User: The target is a predicted nucleotidyltransferase from Chitinophaga.

Target sequence: MHTYLTDRLPAIREACLIHRIKTLYVFGSVVDGRFRPGESDIDMWVELKRMRKADQAPTLLQIWLSFQQILACEVDLLPKSAIRGVHFKRYLQLYQVKIFDAEDF

Starting binder: QELEEEIKIIDSKNSRSLFRWARWLLYLFAAILREAYIDGELSPEEAVEEYRRFLKLIFENFDLSDEEKKELTKEFEKSLEKIKKKIKKNQ

Structure prediction before any mutation:
Amino acid sequence: MHTYLTDRLPAIREACLIHRIKTLYVFGSVVDGRFRPGESDIDMWVELKRMRKADQAPTLLQIWLSFQQILACEVDLLPKSAIRGVHFKRYLQLYQVKIFDAEDF
Amino acid sequence: QELEEEIKIIDSKNSRSLFRWARWLLYLFAAILREAYIDGELSPEEAVEEYRRFLKLIFENFDLSDEEKKELTKEFEKSLEKIKKKIKKNQ
Repeated sequence: MHTYLTDRLPAIREACLIHRIKTLYVFGSVVDGRFRPGESDIDMWVELKRMRKADQAPTLLQIWLSFQQILACEVDLLPKSAIRGVHFKRYLQLYQVKIFDAEDF
Repeated sequence: QELEEEIKIIDSKNSRSLFRWARWLLYLFAAILREAYIDGELSPEEAVEEYRRFLKLIFENFDLSDEEKKELTKEFEKSLEKIKKKIKKNQ
């Protein structure tokens, strides 16, 4: 996992607590050695804590805004429900890295 | 081969990632709101209002071009019409 992200993990984890995140994972260039600061985005997927359906997309927007500010780069943020397809799921199982779990706090 | 395709999909997000993420989030929310209406969590009027409010939030928080706003508004109206049709069928 690239040091650009590891240096910012404390701030990311604090934002996870604030924004009702259950688990947060990263994948893509930030974990596979291809990440270039200033050029690459950071790919993430998130599981939210239980909430009203009407709150889910506004919450994802707030999370995205917070992560964009903390990381100062483009963030691609997917909810758990967007994780579809056998090949994408297999890729994630092999390469994803968990960076936050609410049960650890 | 499939791993290369997955890497290409991730890398191509850099070229239009903001617009594609906003559009995708708009579609996701439409599906969520339809489910909430069907499940009785929202009235039809509440679902439409939440959806309109969300489009406003997208425009306020994303730096989109006029062309991107026009395209996203078109997609919004299509999704809204599907929500309205579902409401009429259930009445």

Every structure and binding effect discussed here is computed, not measured.

In the binder, E2 has no steady contact, K13 grazes target D43, D76 and L78, and L28 packs on target P79. Do E2I, K13R and L28I together weaken predicted binding?

Advisor: No, predicted binding is about unchanged, so the parent sequence stays. The pose shifts, R13 grazes target D41, and neither I2 nor I28 makes a steady contact. The lost P79 contact may be minor, or offset by the other changes.

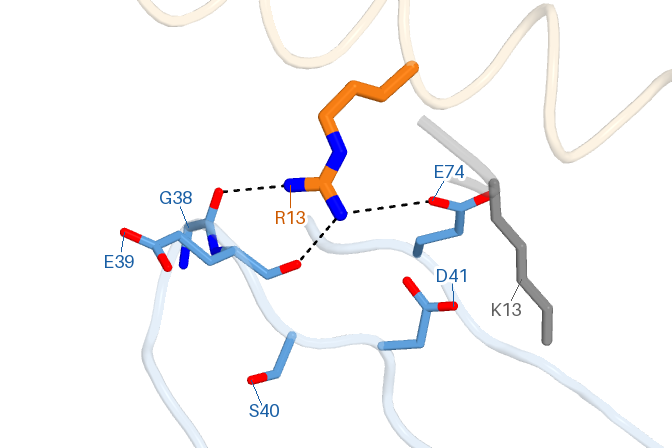
K13R near target D41 and E74, with the old side chain gray, the new one orange and target residues blue. Throughout, dashed lines are the polar contacts of just the one model drawn; a bond that most other predictions lack is treated as absent in the text.

User: Binder L57, in the second helix, packs on target L61. Is the L57A variant predicted to bind worse than the parent sequence?

Advisor: Yes, far worse, and it is dropped. The complex cannot be modelled with confidence. Alanine probably leaves a gap where leucine met a hydrophobic surface.

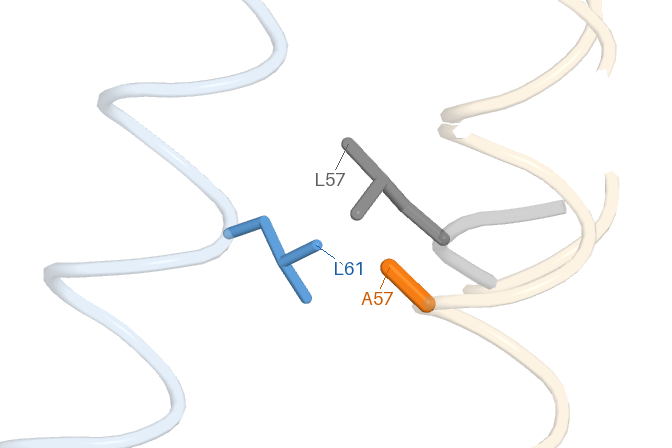
L57A beside target L61.

User: Binder F29, in the first helix, packs on target A54, A57 and P58. If we make F29S, do we lose predicted affinity?

Advisor: No, we gain it, and F29S enters the parent sequence. S29 only brushes target A57, and the pose shifts. Binder S17 gains a hydrogen bond to target E74, while binder W21 loses its bond to the target L77 backbone and binder L25 leaves target L60. Removing the ring may let the helix settle more comfortably.

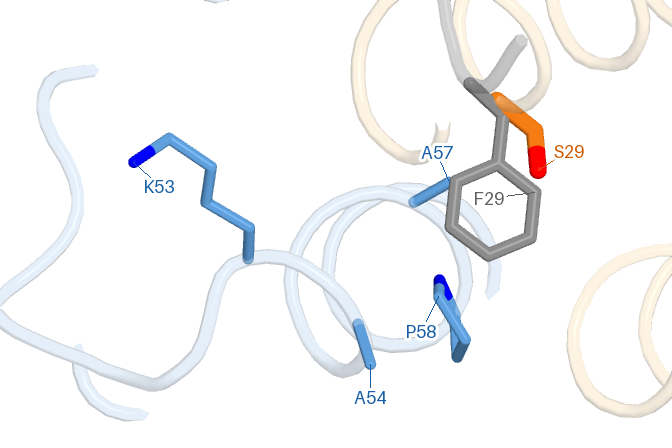
F29S with target A54, A57 and P58.

User: Binder L57 now packs on target P58 and L61. Would L57P be considered affinity-maturing in the predictions?

Advisor: No, it sharply erodes predicted affinity and is discarded. No reliable pose emerges. Proline removes leucine's reach and probably disrupts the helix too.

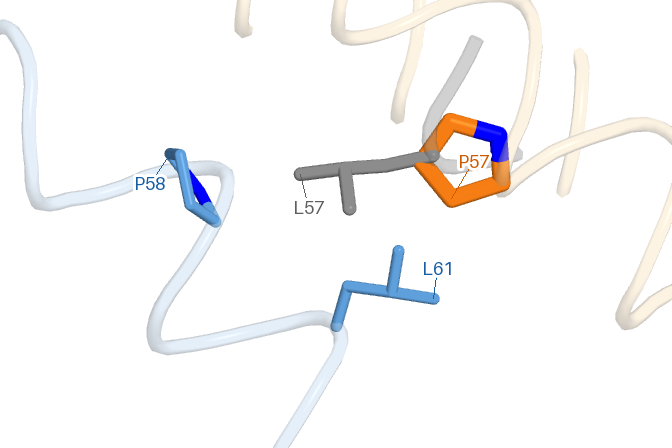
L57P with target P58 and L61.

User: Binder L33 and L42 pack on target A54. Binder loop residue E41 packs on target R52 and K53, salt-bridging to K53 and hydrogen-bonding to its backbone. Do L33M, E41D and L42I weaken predicted binding?

Advisor: Yes, greatly, so none is kept. M33 still meets target A54, but I42 loses it, and D41 retains only the salt bridge. Aspartate may be too short for glutamate's other contacts, though this round cannot isolate that.

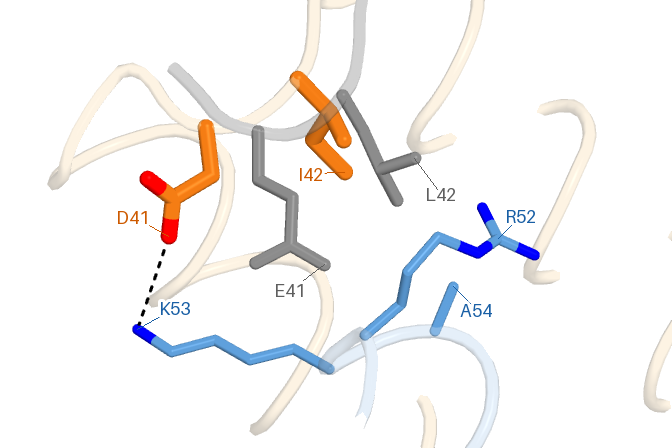
E41D and L42I with target R52, K53 and A54.

User: Binder E4 and I7 have no steady contacts, while E41 holds target R52 and K53. Is the E4T, I7Y, E41Y variant predicted to bind worse?

Advisor: Yes, much worse, with no dependable pose, and the parent sequence stands. Losing the charge at 41 is a plausible cause, but the other mutations could contribute.

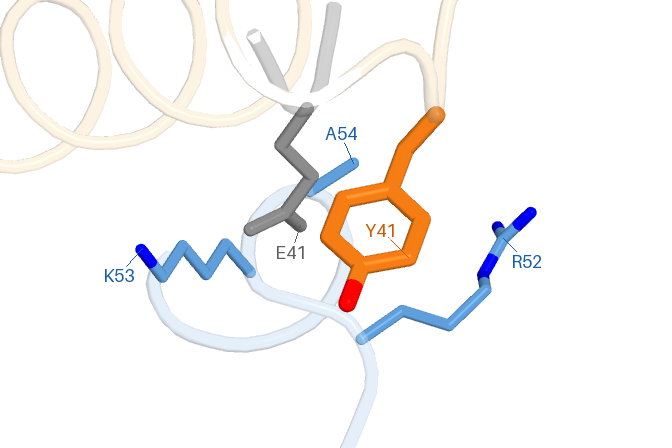
E41Y with target R52, K53 and A54.

User: Binder E35 packs on target K53, L42 on target A54, and F62 on target L61 and W64. If we make E35Y, L42Y and F62V, do we lose predicted affinity?

Advisor: Yes, it falls steeply, and all are dropped. The binder's placement becomes uncertain. An acid near lysine disappears and two hydrophobic side chains change size, so the cause is unresolved.

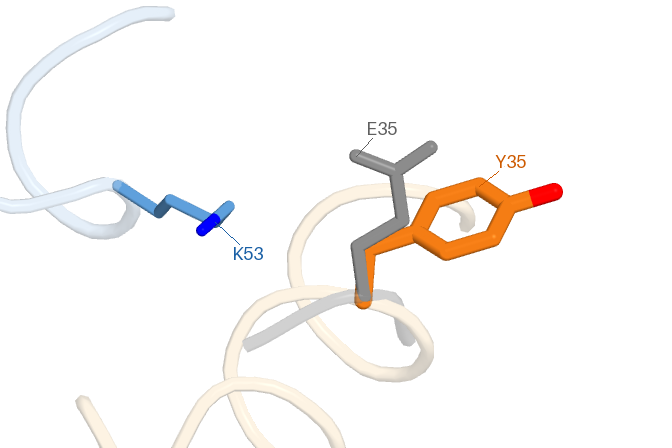
E35Y beside target K53.

User: Would E41A, N61I and F62Y mature predicted affinity? Binder E41 holds target R52 and K53, N61 packs on target L65, and F62 on target L61 and W64.

Advisor: No, they erode it severely and are set aside. No trustworthy pose is found. Alanine cannot form a salt bridge, and tyrosine's hydroxyl may suit the hydrophobic patch poorly, but these effects are not separable.

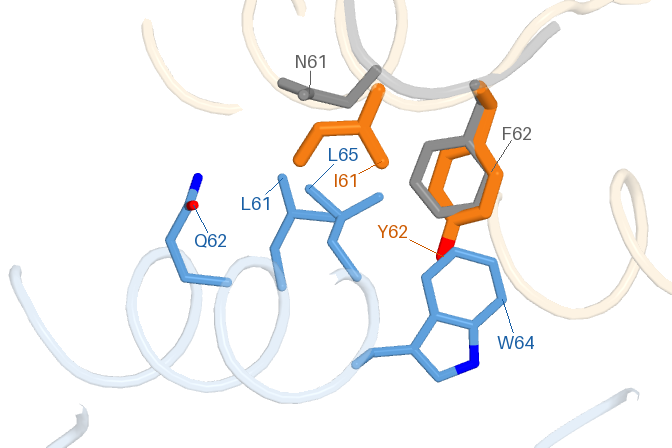
F62Y and N61I with target L61, W64 and L65.

User: Binder I7, early in the first helix, has no steady target contact. Does I7N make this a weaker predicted binder?

Advisor: No, predicted binding is essentially level, and the parent sequence stays. N7 also makes no steady contact, though binder W21 picks up target D76. Position 7 probably tolerates a polar residue because it lies outside the interface.

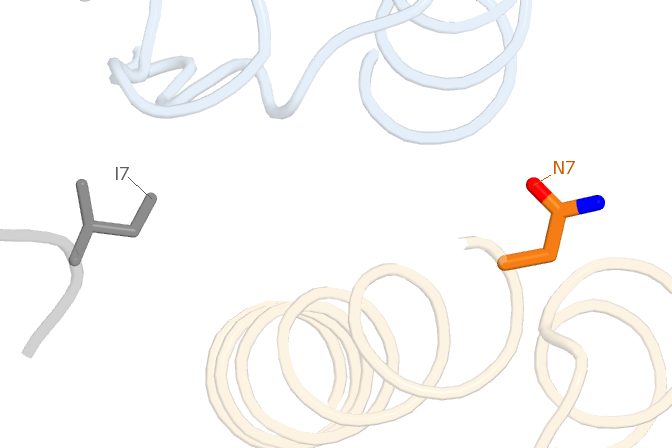
I7N, with no target residue close enough to draw.

User: Binder E50, in the second helix, packs on target A54. Is the E50V variant predicted to bind worse?

Advisor: Yes, worse, so E50 stays. V50 still meets target A54, but the pose shifts. Binder W24 gains target L78, while binder L33 leaves target A54 and binder E41 loses its salt bridge to target K53. The cost seems indirect, perhaps because branched valine fits the helix less well.

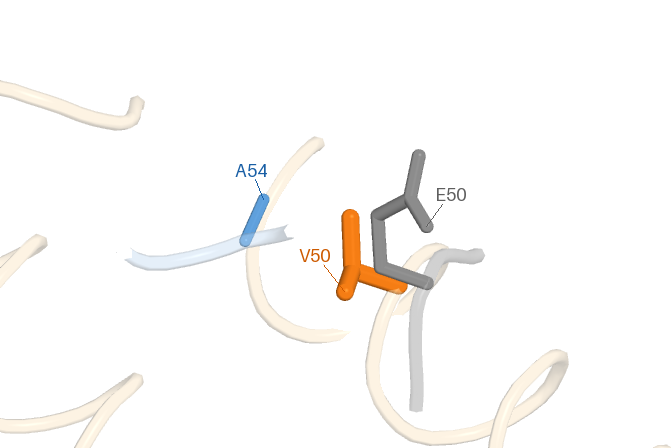
E50V beside target A54.

User: If we make E41L alone, replacing the binder's contact with target R52 and K53, do we lose predicted affinity?

Advisor: Yes, a great deal, so E41 stays. L41 packs on target K53 but forms neither polar bond, the pose shifts, and binder D39 loses its own salt bridge to that lysine. Together with the earlier variants, this suggests position 41 needs both glutamate's carboxylate and its length.

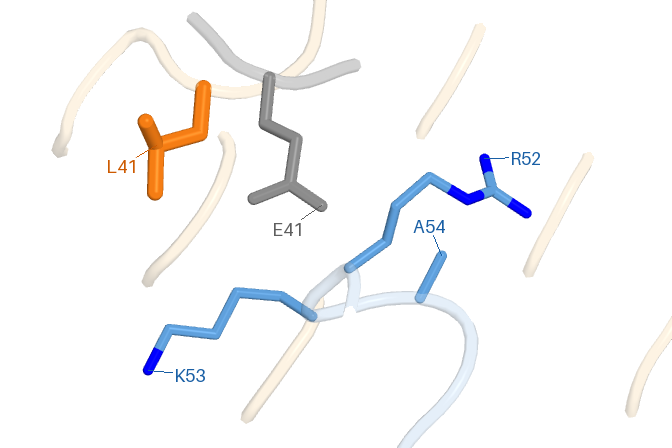
E41L with target R52, K53 and A54.

User: Would L57V, at the binder leucine against target P58 and L61, mature predicted affinity?

Advisor: No, it erodes it heavily and is rejected. V57 only skims target L61, although binder N61 now packs there. Alanine, proline and valine all fall short, so leucine's reach probably matters beyond simple hydrophobicity.

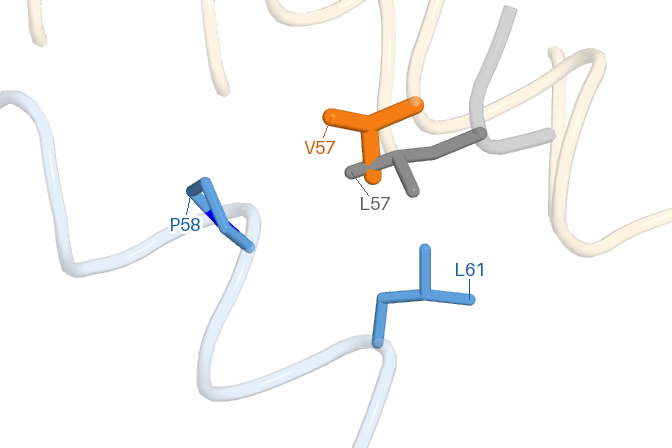
L57V with target P58 and L61.

User: Binder L28 packs on target P79. Does L28F weaken predicted binding?

Advisor: No, predicted binding is stronger, and L28F joins F29S in the parent sequence. F28 keeps target P79 and adds Q56, A57 and L60, while binder F54 leaves target L61. The ring appears to fill a largely nonpolar hollow that leucine and isoleucine cannot span.

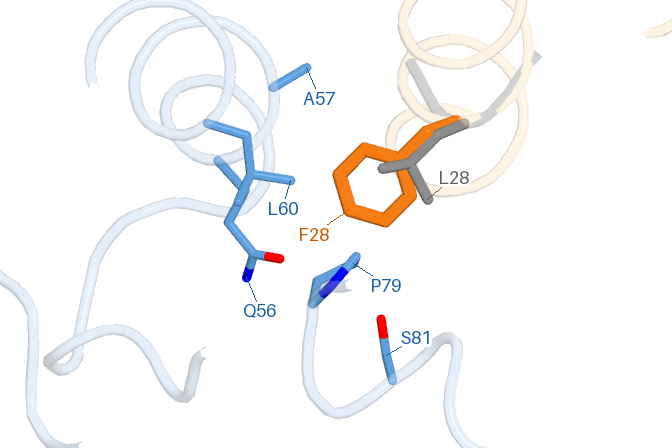
L28F with target Q56, A57, L60 and P79.

User: Binder S17 hydrogen-bonds to target E74, L33 packs on target A54, and F62 on target L61 and W64. Is the S17Q, L33M, F62S variant predicted to bind worse?

Advisor: Yes, worse, and it is not kept. Q17 packs on target W64 and E74 and hydrogen-bonds to Q68, and M33 keeps target A54. S62 has no steady contact, and binder F28 and I32 both leave target Q56. Losing the ring at 62 may outweigh the gains.

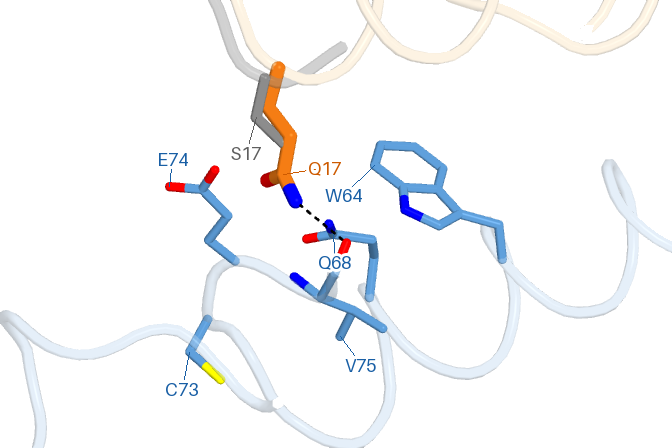
S17Q with target W64, Q68 and E74.

User: Binder L25 packs on target L60 and L61, F54 on target A57 and P58, and F62 on target L61 and W64. If we make L25A, F54W and F62Y, do we lose predicted affinity?

Advisor: Yes, it drops sharply, and the parent sequence stays. The modelled docking is unreliable. A cavity at 25, crowding at 54 or the hydroxyl at 62 could each disturb the hydrophobic packing.

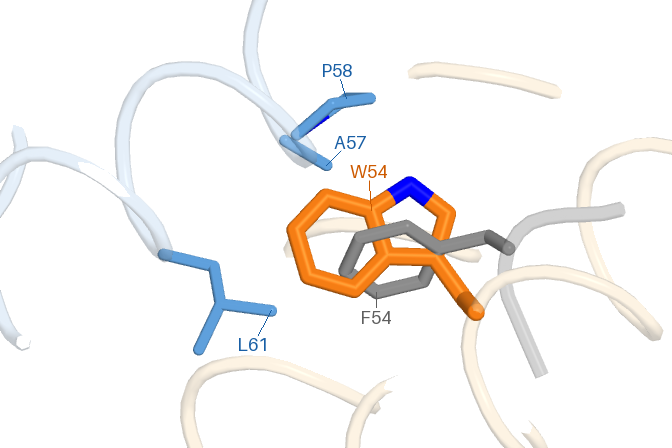
F54W with target A57, P58 and L61.

User: Binder N14 grazes target E74, R20 has no steady contact, and L33 packs on target A54. Would N14H, R20S and L33W mature predicted affinity?

Advisor: No, they erode it markedly and are dropped. H14 packs on target L78 and F88, W33 on target A54 and P58, and S20 stays clear. The pose shifts: binder D11 nears the like-charged target D43, binder S17 loses target E74, and binder F28 leaves target Q56 and A57. The new contacts may come at the expense of a better fit.

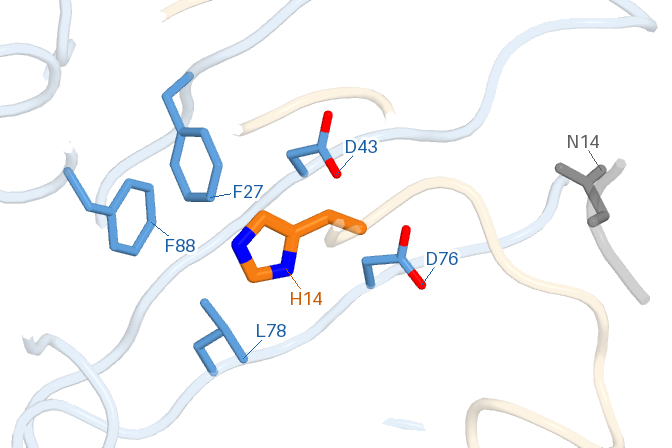
N14H with target D43, L78 and F88.

User: Binder W24 packs on target L60 and P79. Does W24L weaken predicted binding?

Advisor: Yes, it is weaker, so W24 stays. L24 only grazes target L78 and P79. Binder F54 regains target L61, but binder L57 leaves target P58. Leucine seems too small to cover what tryptophan does.

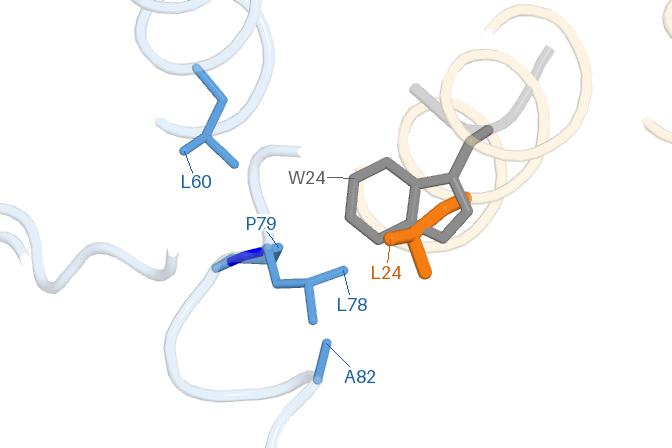
W24L with target L60, L78 and P79.

User: Binder S17 hydrogen-bonds to target E74, A36 packs on target K53, and D39 salt-bridges to that lysine. Is the S17A, A36G, D39E variant predicted to bind worse?

Advisor: No, better, and it becomes the parent sequence. A17 has no steady contact, G36 brushes target K53, and E39 keeps the salt bridge. Binder E35 trades packing for its own salt bridge to that lysine, and binder F54 regains target L61. The acids may surround the lysine more effectively, though no single mutation can be credited.

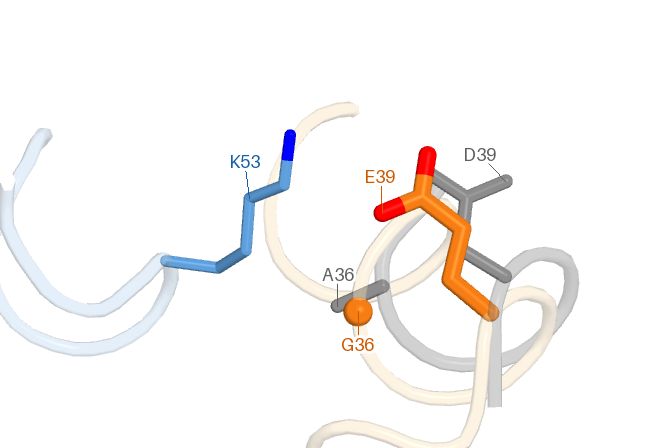
D39E and A36G beside target K53.

User: Which design is best overall, and what does this target want?

Advisor: The best carries S17A, L28F, F29S, A36G and D39E. It has a confidently modelled interface and is predicted to bind far better than the start.

Final binder: QELEEEIKIIDSKNSRALFRWARWLLYFSAAILREGYIEGELSPEEAVEEYRRFLKLIFENFDLSDEEKKELTKEFEKSLEKIKKKIKKNQ

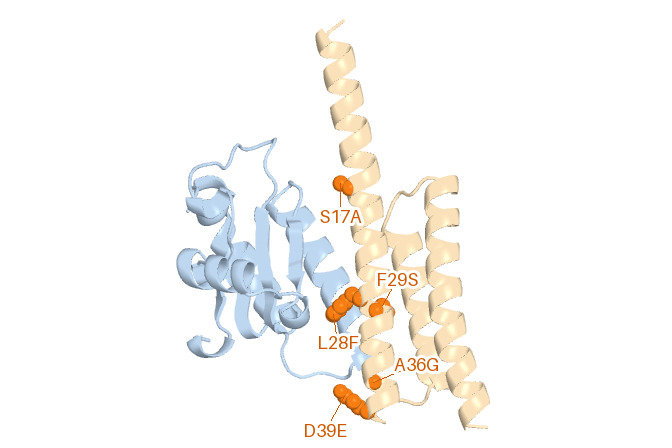
The final complex, with the target pale blue, the binder pale orange and side chains that differ from the start as orange spheres.

The predictions favor acids around target K53: glutamate at binder 41 above all, supported by E35 and E39. They also favor well-fitted hydrophobic packing, with binder W24 and F28 over target L60 and P79, and binder L57 by target P58. Binder L18, W21, L25, F54 and F62 extend this cover across target L61 and W64, though none is mutated alone. Beside target A57, small serine at binder 29 is preferred to phenylalanine.

The predictions argue against removing the charge at binder 41, shrinking the side chains at 24 or 57, or putting valine at 50.